# Editing a minibinder against a Burkholderiales MaoC-like domain-containing protein

Target, the MaoC-like domain-containing protein: MGPTIIEGANEPLSYLSELEIGHQYHIGKTIIPLDGALAFANAFDPFSFHIDPEAAKDSMFGELIVSGLQSLTVIHTLSVVGGFLIEDPLICGAGIDELYFIKPIHPDEILDVTARVIETKPPREGRDYGIARVKYWTKNPKGETVMTFIDNHVMRNVRKR

Starting binder: DEELLRFVRIAREVMEELGAKPLPYPYQEVETPSGTRHSIRFEKDGKFYELILRGDEIEIREL

Backbone model:
Amino acid sequence: MGPTIIEGANEPLSYLSELEIGHQYHIGKTIIPLDGALAFANAFDPFSFHIDPEAAKDSMFGELIVSGLQSLTVIHTLSVVGGFLIEDPLICGAGIDELYFIKPIHPDEILDVTARVIETKPPREGRDYGIARVKYWTKNPKGETVMTFIDNHVMRNVRKR
Amino acid sequence: DEELLRFVRIAREVMEELGAKPLPYPYQEVETPSGTRHSIRFEKDGKFYELILRGDEIEIREL
Repeated sequence: MGPTIIEGANEPLSYLSELEIGHQYHIGKTIIPLDGALAFANAFDPFSFHIDPEAAKDSMFGELIVSGLQSLTVIHTLSVVGGFLIEDPLICGAGIDELYFIKPIHPDEILDVTARVIETKPPREGRDYGIARVKYWTKNPKGETVMTFIDNHVMRNVRKR
Repeated sequence: DEELLRFVRIAREVMEELGAKPLPYPYQEVETPSGTRHSIRFEKDGKFYELILRGDEIEIREL
């Protein structure tokens, strides 16, 4: 049993057999606070433009920017804790494809996340699970896409009786 | 966006009173059948919690 969720999202990712290719989901919105960005970067991505606001002013970015690696984890967190990805039908992840950091993400900026089912891979012989390939878009307050990736979700195929 | 920013202010005050810090946890807004839910996870004394706001109702639950 995964994390306890009081209430799932309006439209959770459903059983593989119920998914429609091209269907779009609104995952939610999230904010990465400055202190969280500094903590992550000091531990995992300690470039000066991620950890030192003064040094970042002199960088090509002109200000502190959030680690792209942290941003990936934050979008995943939004999906799990927000109730888009729910254990049964979710089984596990099978990998991430085509992760692109398109534009800088800034601390305390509202990020808006949507996703689309782009492909489903049906169960192999003898299995009751397959893969949903879901593409995620993250947008900044200007409406610009700042990050995209495809997550391969291992999904139970049919709802249990 | 005004409701999410309001949540950030409320959550920071609550977590400060608890002596908790929101590191490295993000603030979240999700639409649910019951309406908009705002949340952030935090740690205190080796335990994990979720702070949830719906309208004006604050809930803190242990995970």

All structures and changes in binding here are computed predictions, and none has been confirmed by measurement.

## 1. P22N+Q28E+E31L+P33N

Is this variant worth synthesizing if the goal is tighter predicted binding?

No, it probably binds far worse, so the starting design remains the incumbent, the best design so far and the base for the next edits. In the binder's first strand, Q28 lies against target L78 and V81, and E31 pairs backbones with target N10. In the loops, binder P33 rests on target E7 and N10, while P22 grazes target D35. The variant cannot be placed reliably. A charge beside hydrophobic target L78 and V81 may be costly, but that edit is not isolated.

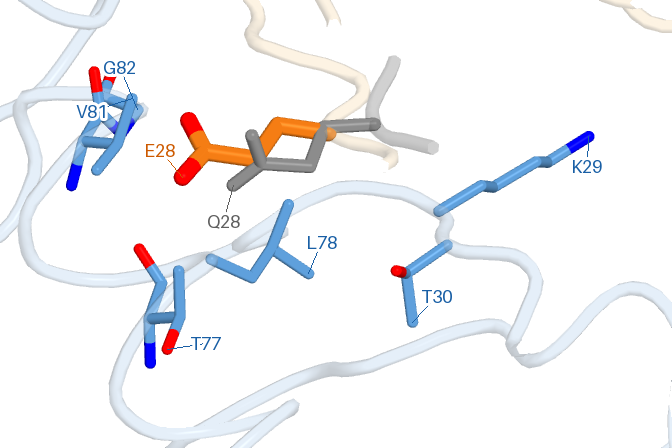
Q28E overlaid on the incumbent's pose, with the old side chain gray, the new one orange and target residues, including L78 and V81, blue. Each close-up shows one of several predicted models, with close polar atoms joined by dashes; only those that persist from model to model count as bonds in the text.

## 2. Y25Q+Y27F+R37F+R61K

With these edits, is the binder expected to become less sticky toward the target?

Yes, much less sticky in the prediction. Binder Y27 hydrogen-bonds to target T30 and I31 through its backbone, Y25 brushes target P33, and R61 leans on target T4 and I6. From the second strand, binder R37 hydrogen-bonds to the backbone of target E7, V81 and G82. A phenylalanine side chain cannot do that, which may be part of why no dependable complex emerges.

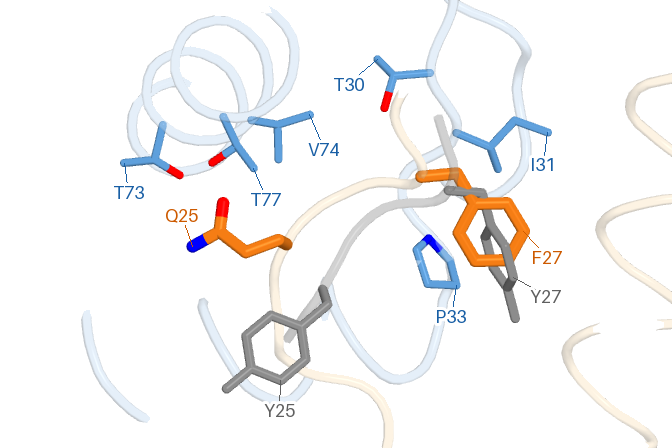
Y27F+Y25Q overlaid on the incumbent's pose, near target T30, I31, P33 and V74.

## 3. P26K+E29Y+R61Y

If the binder carried these edits, would its modelled binding get stronger?

No, it is predicted to weaken sharply, with no settled binding position. Binder P26, just before the first strand, sits against target V74. Binder E29 pairs backbones with target K29 and lies against it, and R61 meets target T4 and I6. Plausibly, a flexible, charged lysine suits the nonpolar spot poorly and tyrosine gives up an attraction to target K29.

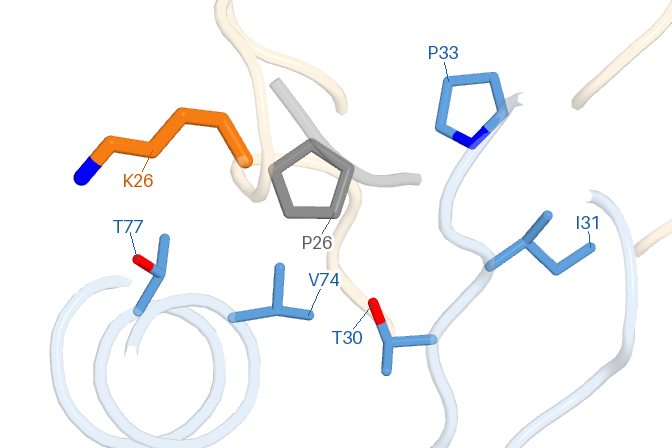
P26K overlaid on the incumbent's pose, near target P33, V74 and T77.

## 4. L5V+Q28G+E31D

In which direction does computed binding move for this variant?

Steeply downward, and the modelled placement becomes uncertain. Binder L5, in the helix, contacts target I110, which a shorter valine may not reach. Glycine removes the side chain covering target L78 and V81, and aspartate replaces the residue paired with target N10. Both are poor strand formers, so the binder's first strand may also loosen.

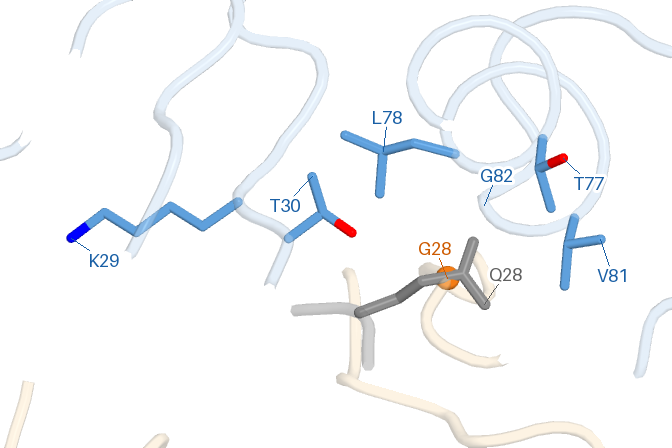
Q28G overlaid on the incumbent's pose, near target L78 and V81.

## 5. V14I+S34E+R61K

Do these edits sacrifice predicted binding strength?

Yes, a large loss is predicted. Binder V14, in the helix, has no lasting target contact, whereas loop residue S34 hydrogen-bonds to target E7 through both backbone and side chain. Glutamate there could repel that acid, and lysine may not reproduce the fit of binder R61 against target T4 and I6. Without a trustworthy structure for the variant, both ideas remain inferences.

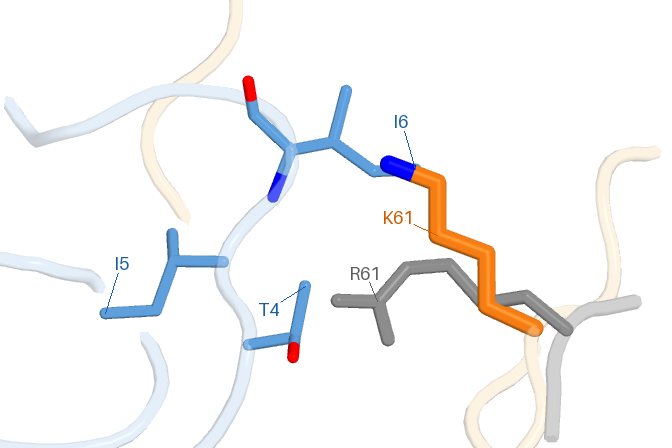
R61K overlaid on the incumbent's pose, near target T4, I5 and I6.

## 6. Q28N+R54K

Is this variant expected to bind better or worse than the incumbent?

Far worse in the prediction, although both edits are conservative. Asparagine shortens the binder's reach toward target L78 and V81. In the third strand, binder R54 forms a salt bridge with target E7, and lysine keeps the charge but changes the hydrogen-bonding geometry. No convincing bound arrangement is found, and either edit could be responsible.

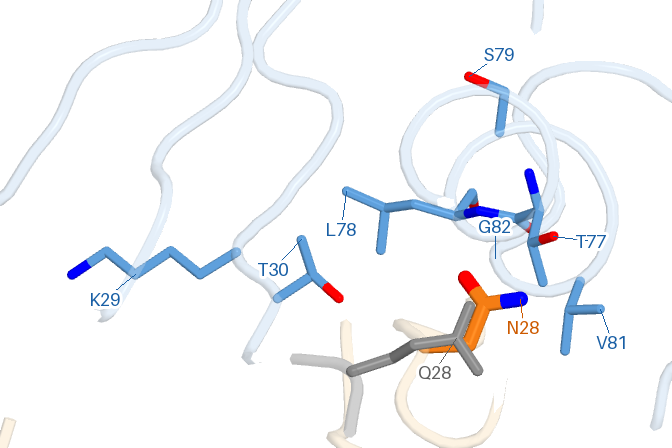
Q28N overlaid on the incumbent's pose, near target T77, L78 and V81.

## 7. V8I+L23V+S34T+E50D

Do the predictions make this variant worth synthesizing for tighter binding?

No, it is expected to bind far worse. Binder I8 sits more firmly on target I31 than valine does, but V23 loses target A39 while keeping D35. Binder T34 holds target E7 by its side chain without the backbone hydrogen bond, and D50 loses a faint contact with target V81. Binder L5, Y27 and Q28 also lose packing against target I110, I31 and V81, respectively, suggesting that the whole interface loosens.

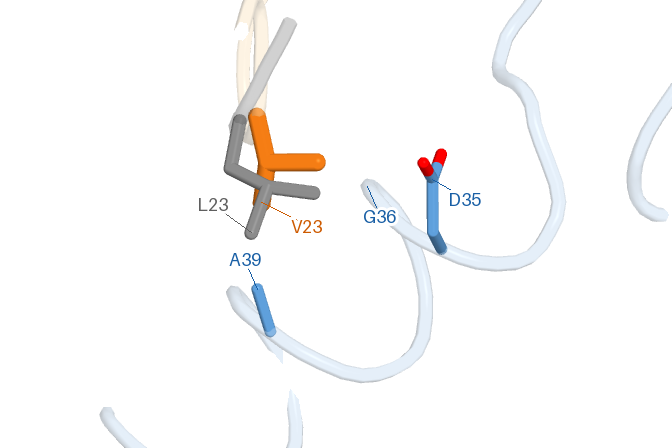
L23V beside target D35, G36 and A39.

## 8. L4K+E29Q+I52T

Does the modelled binder become less sticky with these edits?

Yes, predicted binding falls greatly. Binder L4 nestles against target I31 and I110, a hydrophobic patch that probably tolerates lysine poorly. Binder Q29 could keep the backbone pairing with target K29 but lacks the complementary charge. Binder I52, in the third strand, makes no regular target contact, so threonine might act through the fold. The variant's own contacts cannot be resolved.

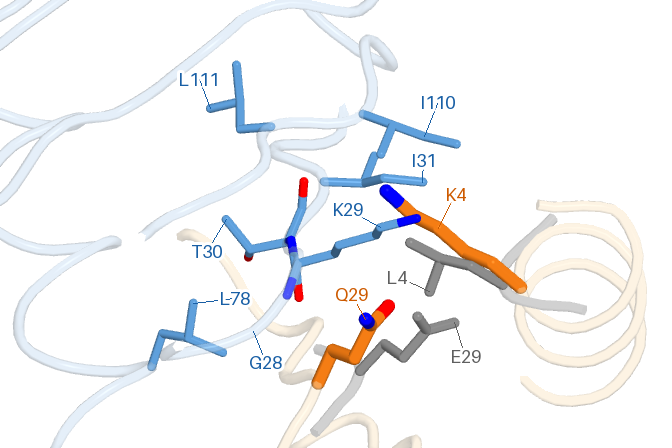
L4K+E29Q overlaid on the incumbent's pose, near target K29, I31 and I110.

## 9. D1V+R12M+P22H

Would these edits strengthen predicted binding?

No, they are computed to weaken it severely, leaving no reliable pose. Binder D1 forms a salt bridge with target K29 and touches target I110, and valine cannot keep that bridge. Binder R12 only skims target P33 and D108, as binder P22 does target D35. The lost charge pair is a reasonable suspect, though it is not tested alone.

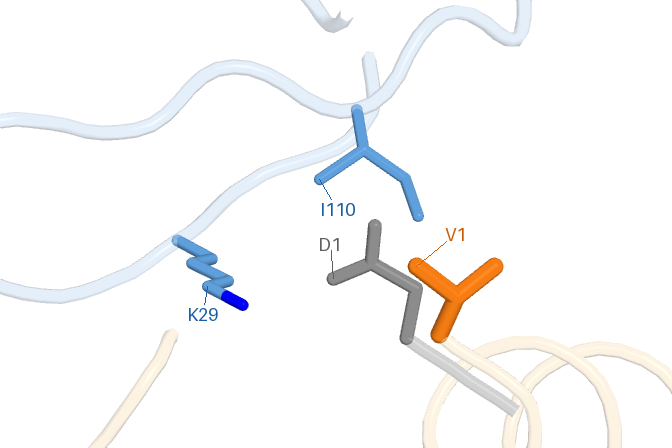
D1V overlaid on the incumbent's pose, near target K29 and I110.

## 10. M15K+Y27I+Q28L

Which way, if any, does computed binding shift?

Upward: predicted binding improves, and this variant becomes the incumbent. In the helix, binder K15 makes a salt bridge with target D35 where methionine has no stable contact. Binder L28 keeps target L78 and V81, probably matching their hydrophobic character better than glutamine. Binder I27 retains the backbone bonds to target T30 and I31 and the contact with target P33, but stops packing against I31. Binder L4, P22 and P24 also settle against target K29, D35 and F40, respectively. The gain belongs to the edits as a group.

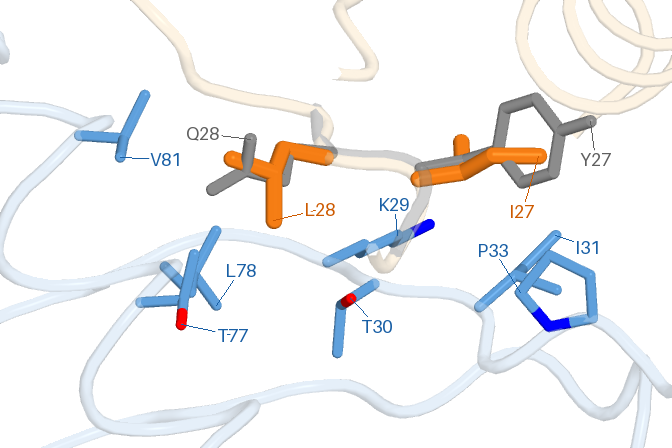
Y27I+Q28L beside target T30, I31, P33, L78 and V81.

## 11. E43K+E59T

Does this pair of edits sacrifice modelled strength?

No, predicted strength improves, and both edits are carried forward. Binder positions 43 and 59, in the second and fourth strands, have no persistent target contact before or after, so contacts do not explain the result. Shedding negative charge might help through long-range electrostatics, or the new residues might steady the binder's sheet.

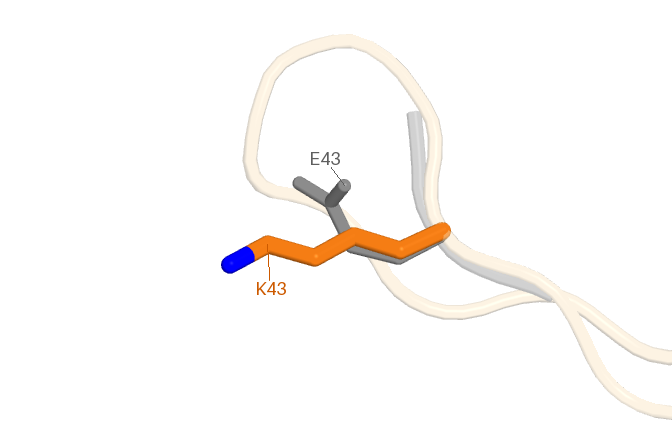
E43K, with no target residue close enough to draw.

## 12. P22K+E29D+S34H+E50F

For someone deciding whether to order it, is this variant predicted to bind better or worse than the incumbent?

Worse: computed binding drops heavily, and no clear docking position remains. Binder P22 now rests on target D35, and lysine would trade its rigidity for charge. Aspartate may weaken the strand paired with target K29, while histidine may be too bulky where binder S34 bonds to target E7. Phenylalanine adds bulk where binder E50 only grazes target V81.

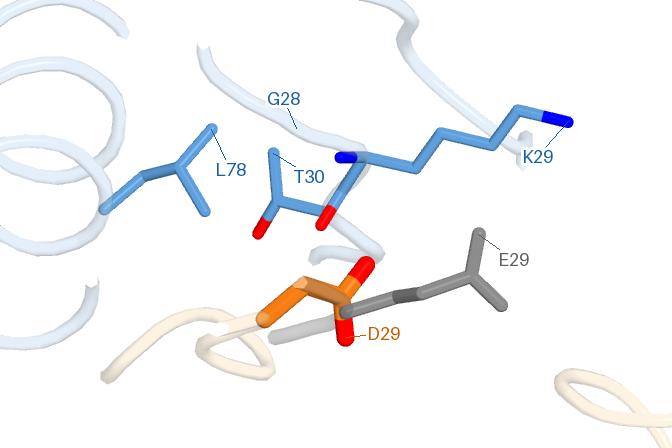
E29D overlaid on the incumbent's pose, near target G28, K29 and T30.

## 13. E31Q+R41I

Is this variant worth making for tighter predicted binding?

No, it probably binds worse. Binder Q31 keeps the backbone pairing with target N10, and I41, in the second strand, brushes target V81 as arginine does. Binder V30, T32 and R37 gain contacts with target A9, G8 and I6, while binder L5 and P24 lose target I110 and G36. This hints at an unfavorable shift across the interface, but the edited residues' own contacts give no explanation.

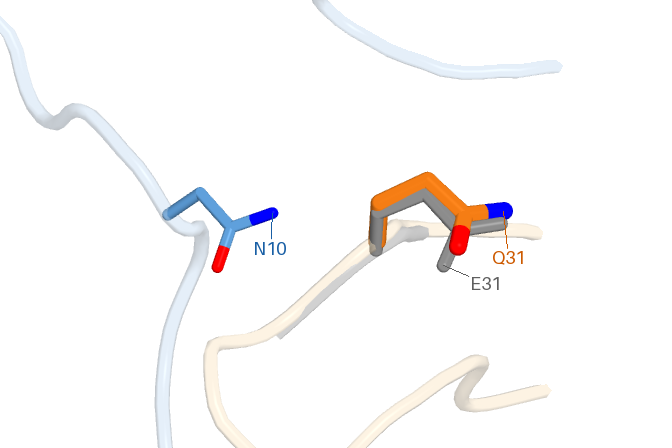
E31Q beside target N10.

## 14. K21T+L23I+Y25W+E31S

Is the binder predicted to become less sticky with these edits?

No, it is modelled as stickier, and it becomes the incumbent. Where binder Y25 only skims target P33, W25 lies against target T77 and V81. The other edits leave their contacts unchanged: T21 stays clear, I23 lightly meets target G36 and A39, and S31 pairs with target N10. Binder P24 loses target G36. The broad indole ring on the target's helix is the most visible explanation, though no variant isolates it.

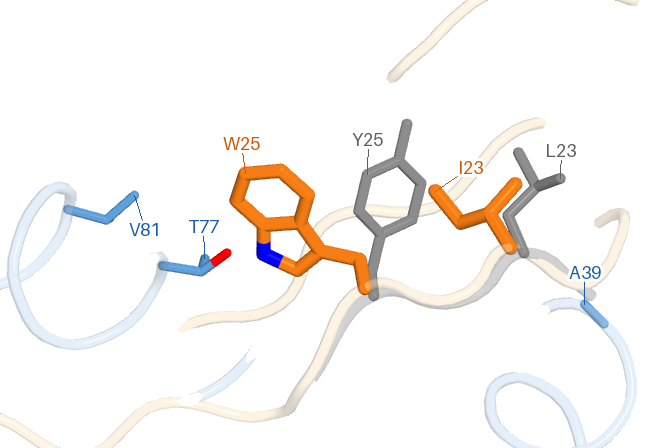
Y25W+L23I beside target A39, T77 and V81.

## 15. P22A+P26K

If the binder carried these edits, would its computed binding get stronger?

No, it is expected to become far weaker. Binder P22 rests on target D35, and P26 now contacts both target V74 and T77. Removing these prolines probably relaxes the loop that presents binder W25, besides bringing a charge next to target V74. The variant's placement is too uncertain to check this.

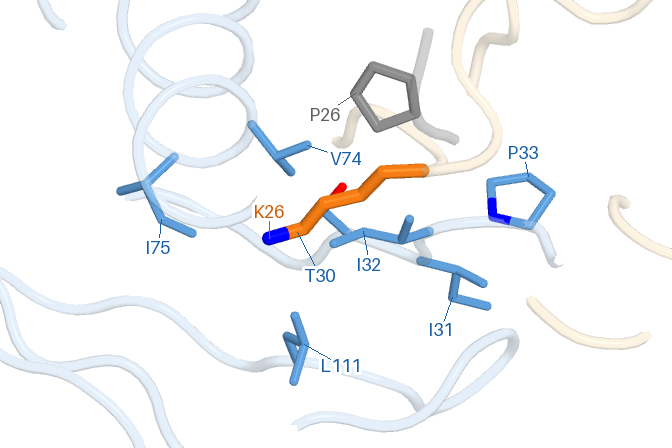
P26K overlaid on the incumbent's pose, near target I31, P33 and V74.

## 16. P26K+P33G+R37Q

What is the direction of any predicted change in binding?

Downward: modelled binding deteriorates greatly, without a well-defined complex. Besides replacing the proline on target V74 and T77, the variant removes the ring of binder P33 from target E7 and N10 and shortens binder R37, which bonds to the backbone of target V81. Every variant containing P26K fares badly, which casts suspicion on it, although it never appears alone.

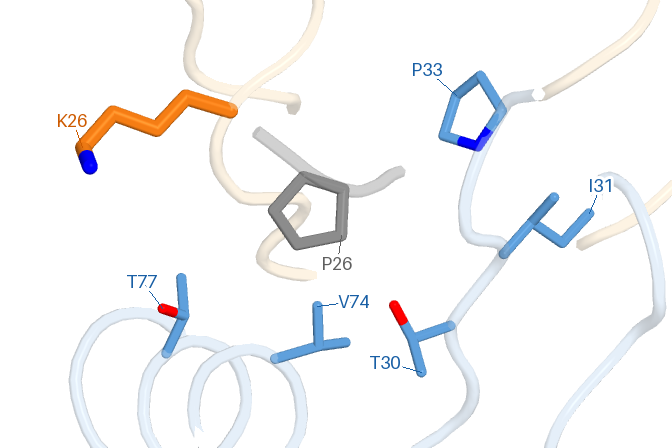
P26K overlaid on the incumbent's pose, near target T30, V74 and T77.

## 17. P26G+S31R+E57M

Do these edits cost computed binding strength?

Yes, the predicted cost is large. Binder G26 only grazes target T30, I31, P33 and V74, and neighboring W25 comes away from target T77 and V81. Binder R31 keeps target N10 and adds G8, and the backbone of binder P24 bonds to target Q70, but these gains do not compensate. Binder position 57 stays off the interface. Since uncharged glycine also accompanies a loss, proline's shape and stiffness probably matter here.

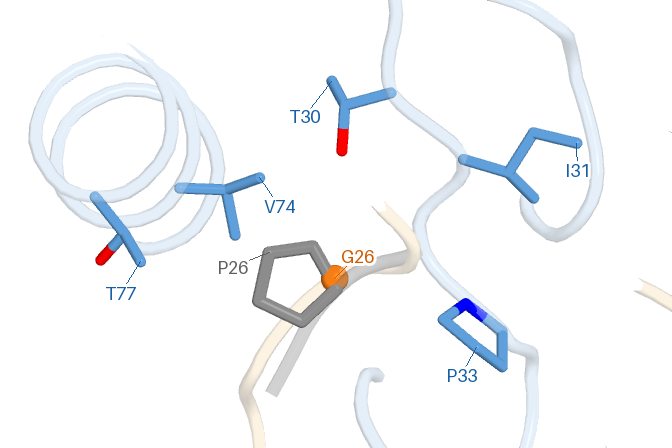
P26G beside target T30, I31, P33, V74 and T77.

## 18. I27L+E57Q+T59I+R61K

Should this variant be expected to bind better or worse than the incumbent?

Worse: predicted binding drops. Binder L27 keeps isoleucine's contacts and adds packing against target I31, but binder L4 loses target K29. In the fourth strand, K61 gives up arginine's faint contact with target P3 and I6, while positions 57 and 59 remain out of contact. These small changes do not clearly explain the decline.

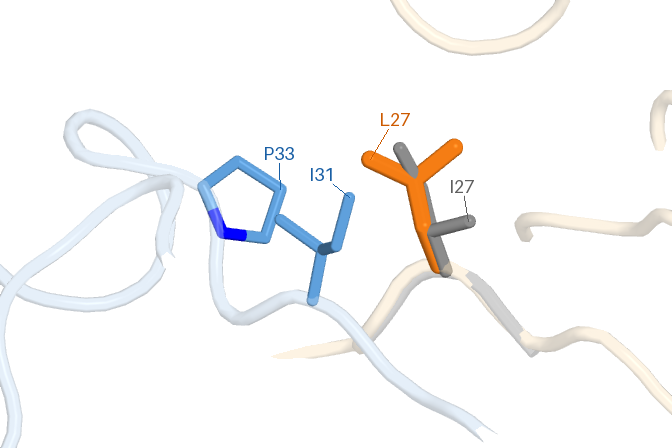
I27L beside target I31 and P33.

## 19. I27Y+L28Q+K43E+T59E

Is this variant worth synthesizing if tighter modelled binding is the aim?

No, it is predicted to bind far worse, and the incumbent stays. Each edit restores a starting residue. Binder Y27 regains packing against target I31, Q28 keeps target L78 and V81 and bonds to the backbone of target T77, and R12 forms a salt bridge with target D108. However, binder K15 loses its bridge to target D35, W25 leaves target V81, and L4 leaves target K29. Binder positions 43 and 59 still make no lasting contact. The result supports the replaced residues as a set, and shows that new polar contacts need not bring a gain.

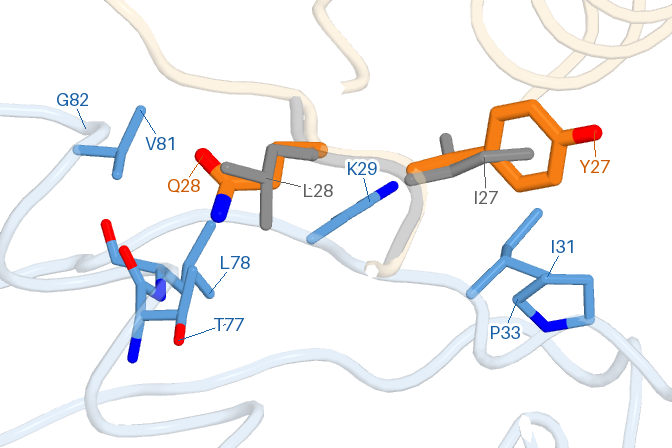
L28Q+I27Y beside target I31, P33, T77, L78 and V81.

## What the predictions favor

Variant 14 is the overall best, with a confidently modelled interface and far better predicted binding than the start. It carries M15K+K21T+L23I+Y25W+Y27I+Q28L+E31S+E43K+E59T.

Final binder: DEELLRFVRIAREVKEELGATPIPWPILEVSTPSGTRHSIRFKKDGKFYELILRGDEITIREL

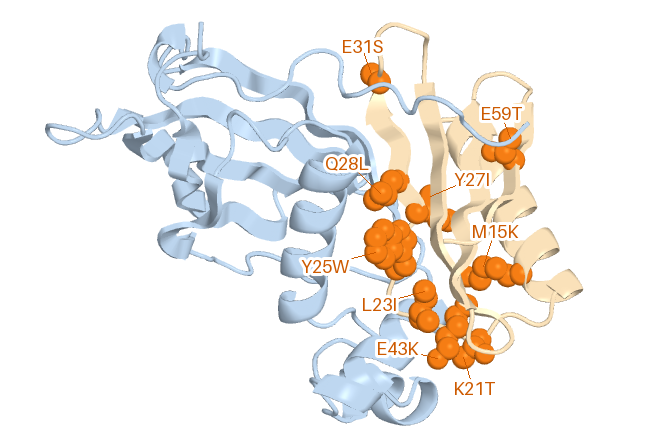
The whole final complex, with the target pale blue, the binder pale orange and side chains that differ from the start as orange spheres.

The predictions favor a binder strand whose backbone pairs with target I31, K29 and N10 through positions 27, 29 and 31, best filled here by isoleucine, glutamate and serine. Beside it, the target's helical surface of V74, T77, L78, V81 and G82 suits nonpolar binder residues: a large aromatic at 25, proline at 26, leucine at 28 and valine at 30. Binder L4 and L5 cover another hydrophobic patch around target I110, while binder P22 and P24 rest on target D35 and F40.

At the edges, the favored design pairs binder D1 with target K29 and binder K15 with target D35. It holds target E7 with the compact loop of T32, P33 and S34, and keeps R37 for the backbone of target V81. Away from the interface, binder K43 and T59 together are preferred to glutamates.

Although the evidence comes from combined edits, the predictions argue against replacing binder P26, placing charges at 4 or 28, shortening 28 or 29, enlarging 34, and giving up the polar side chains at 1 and 37.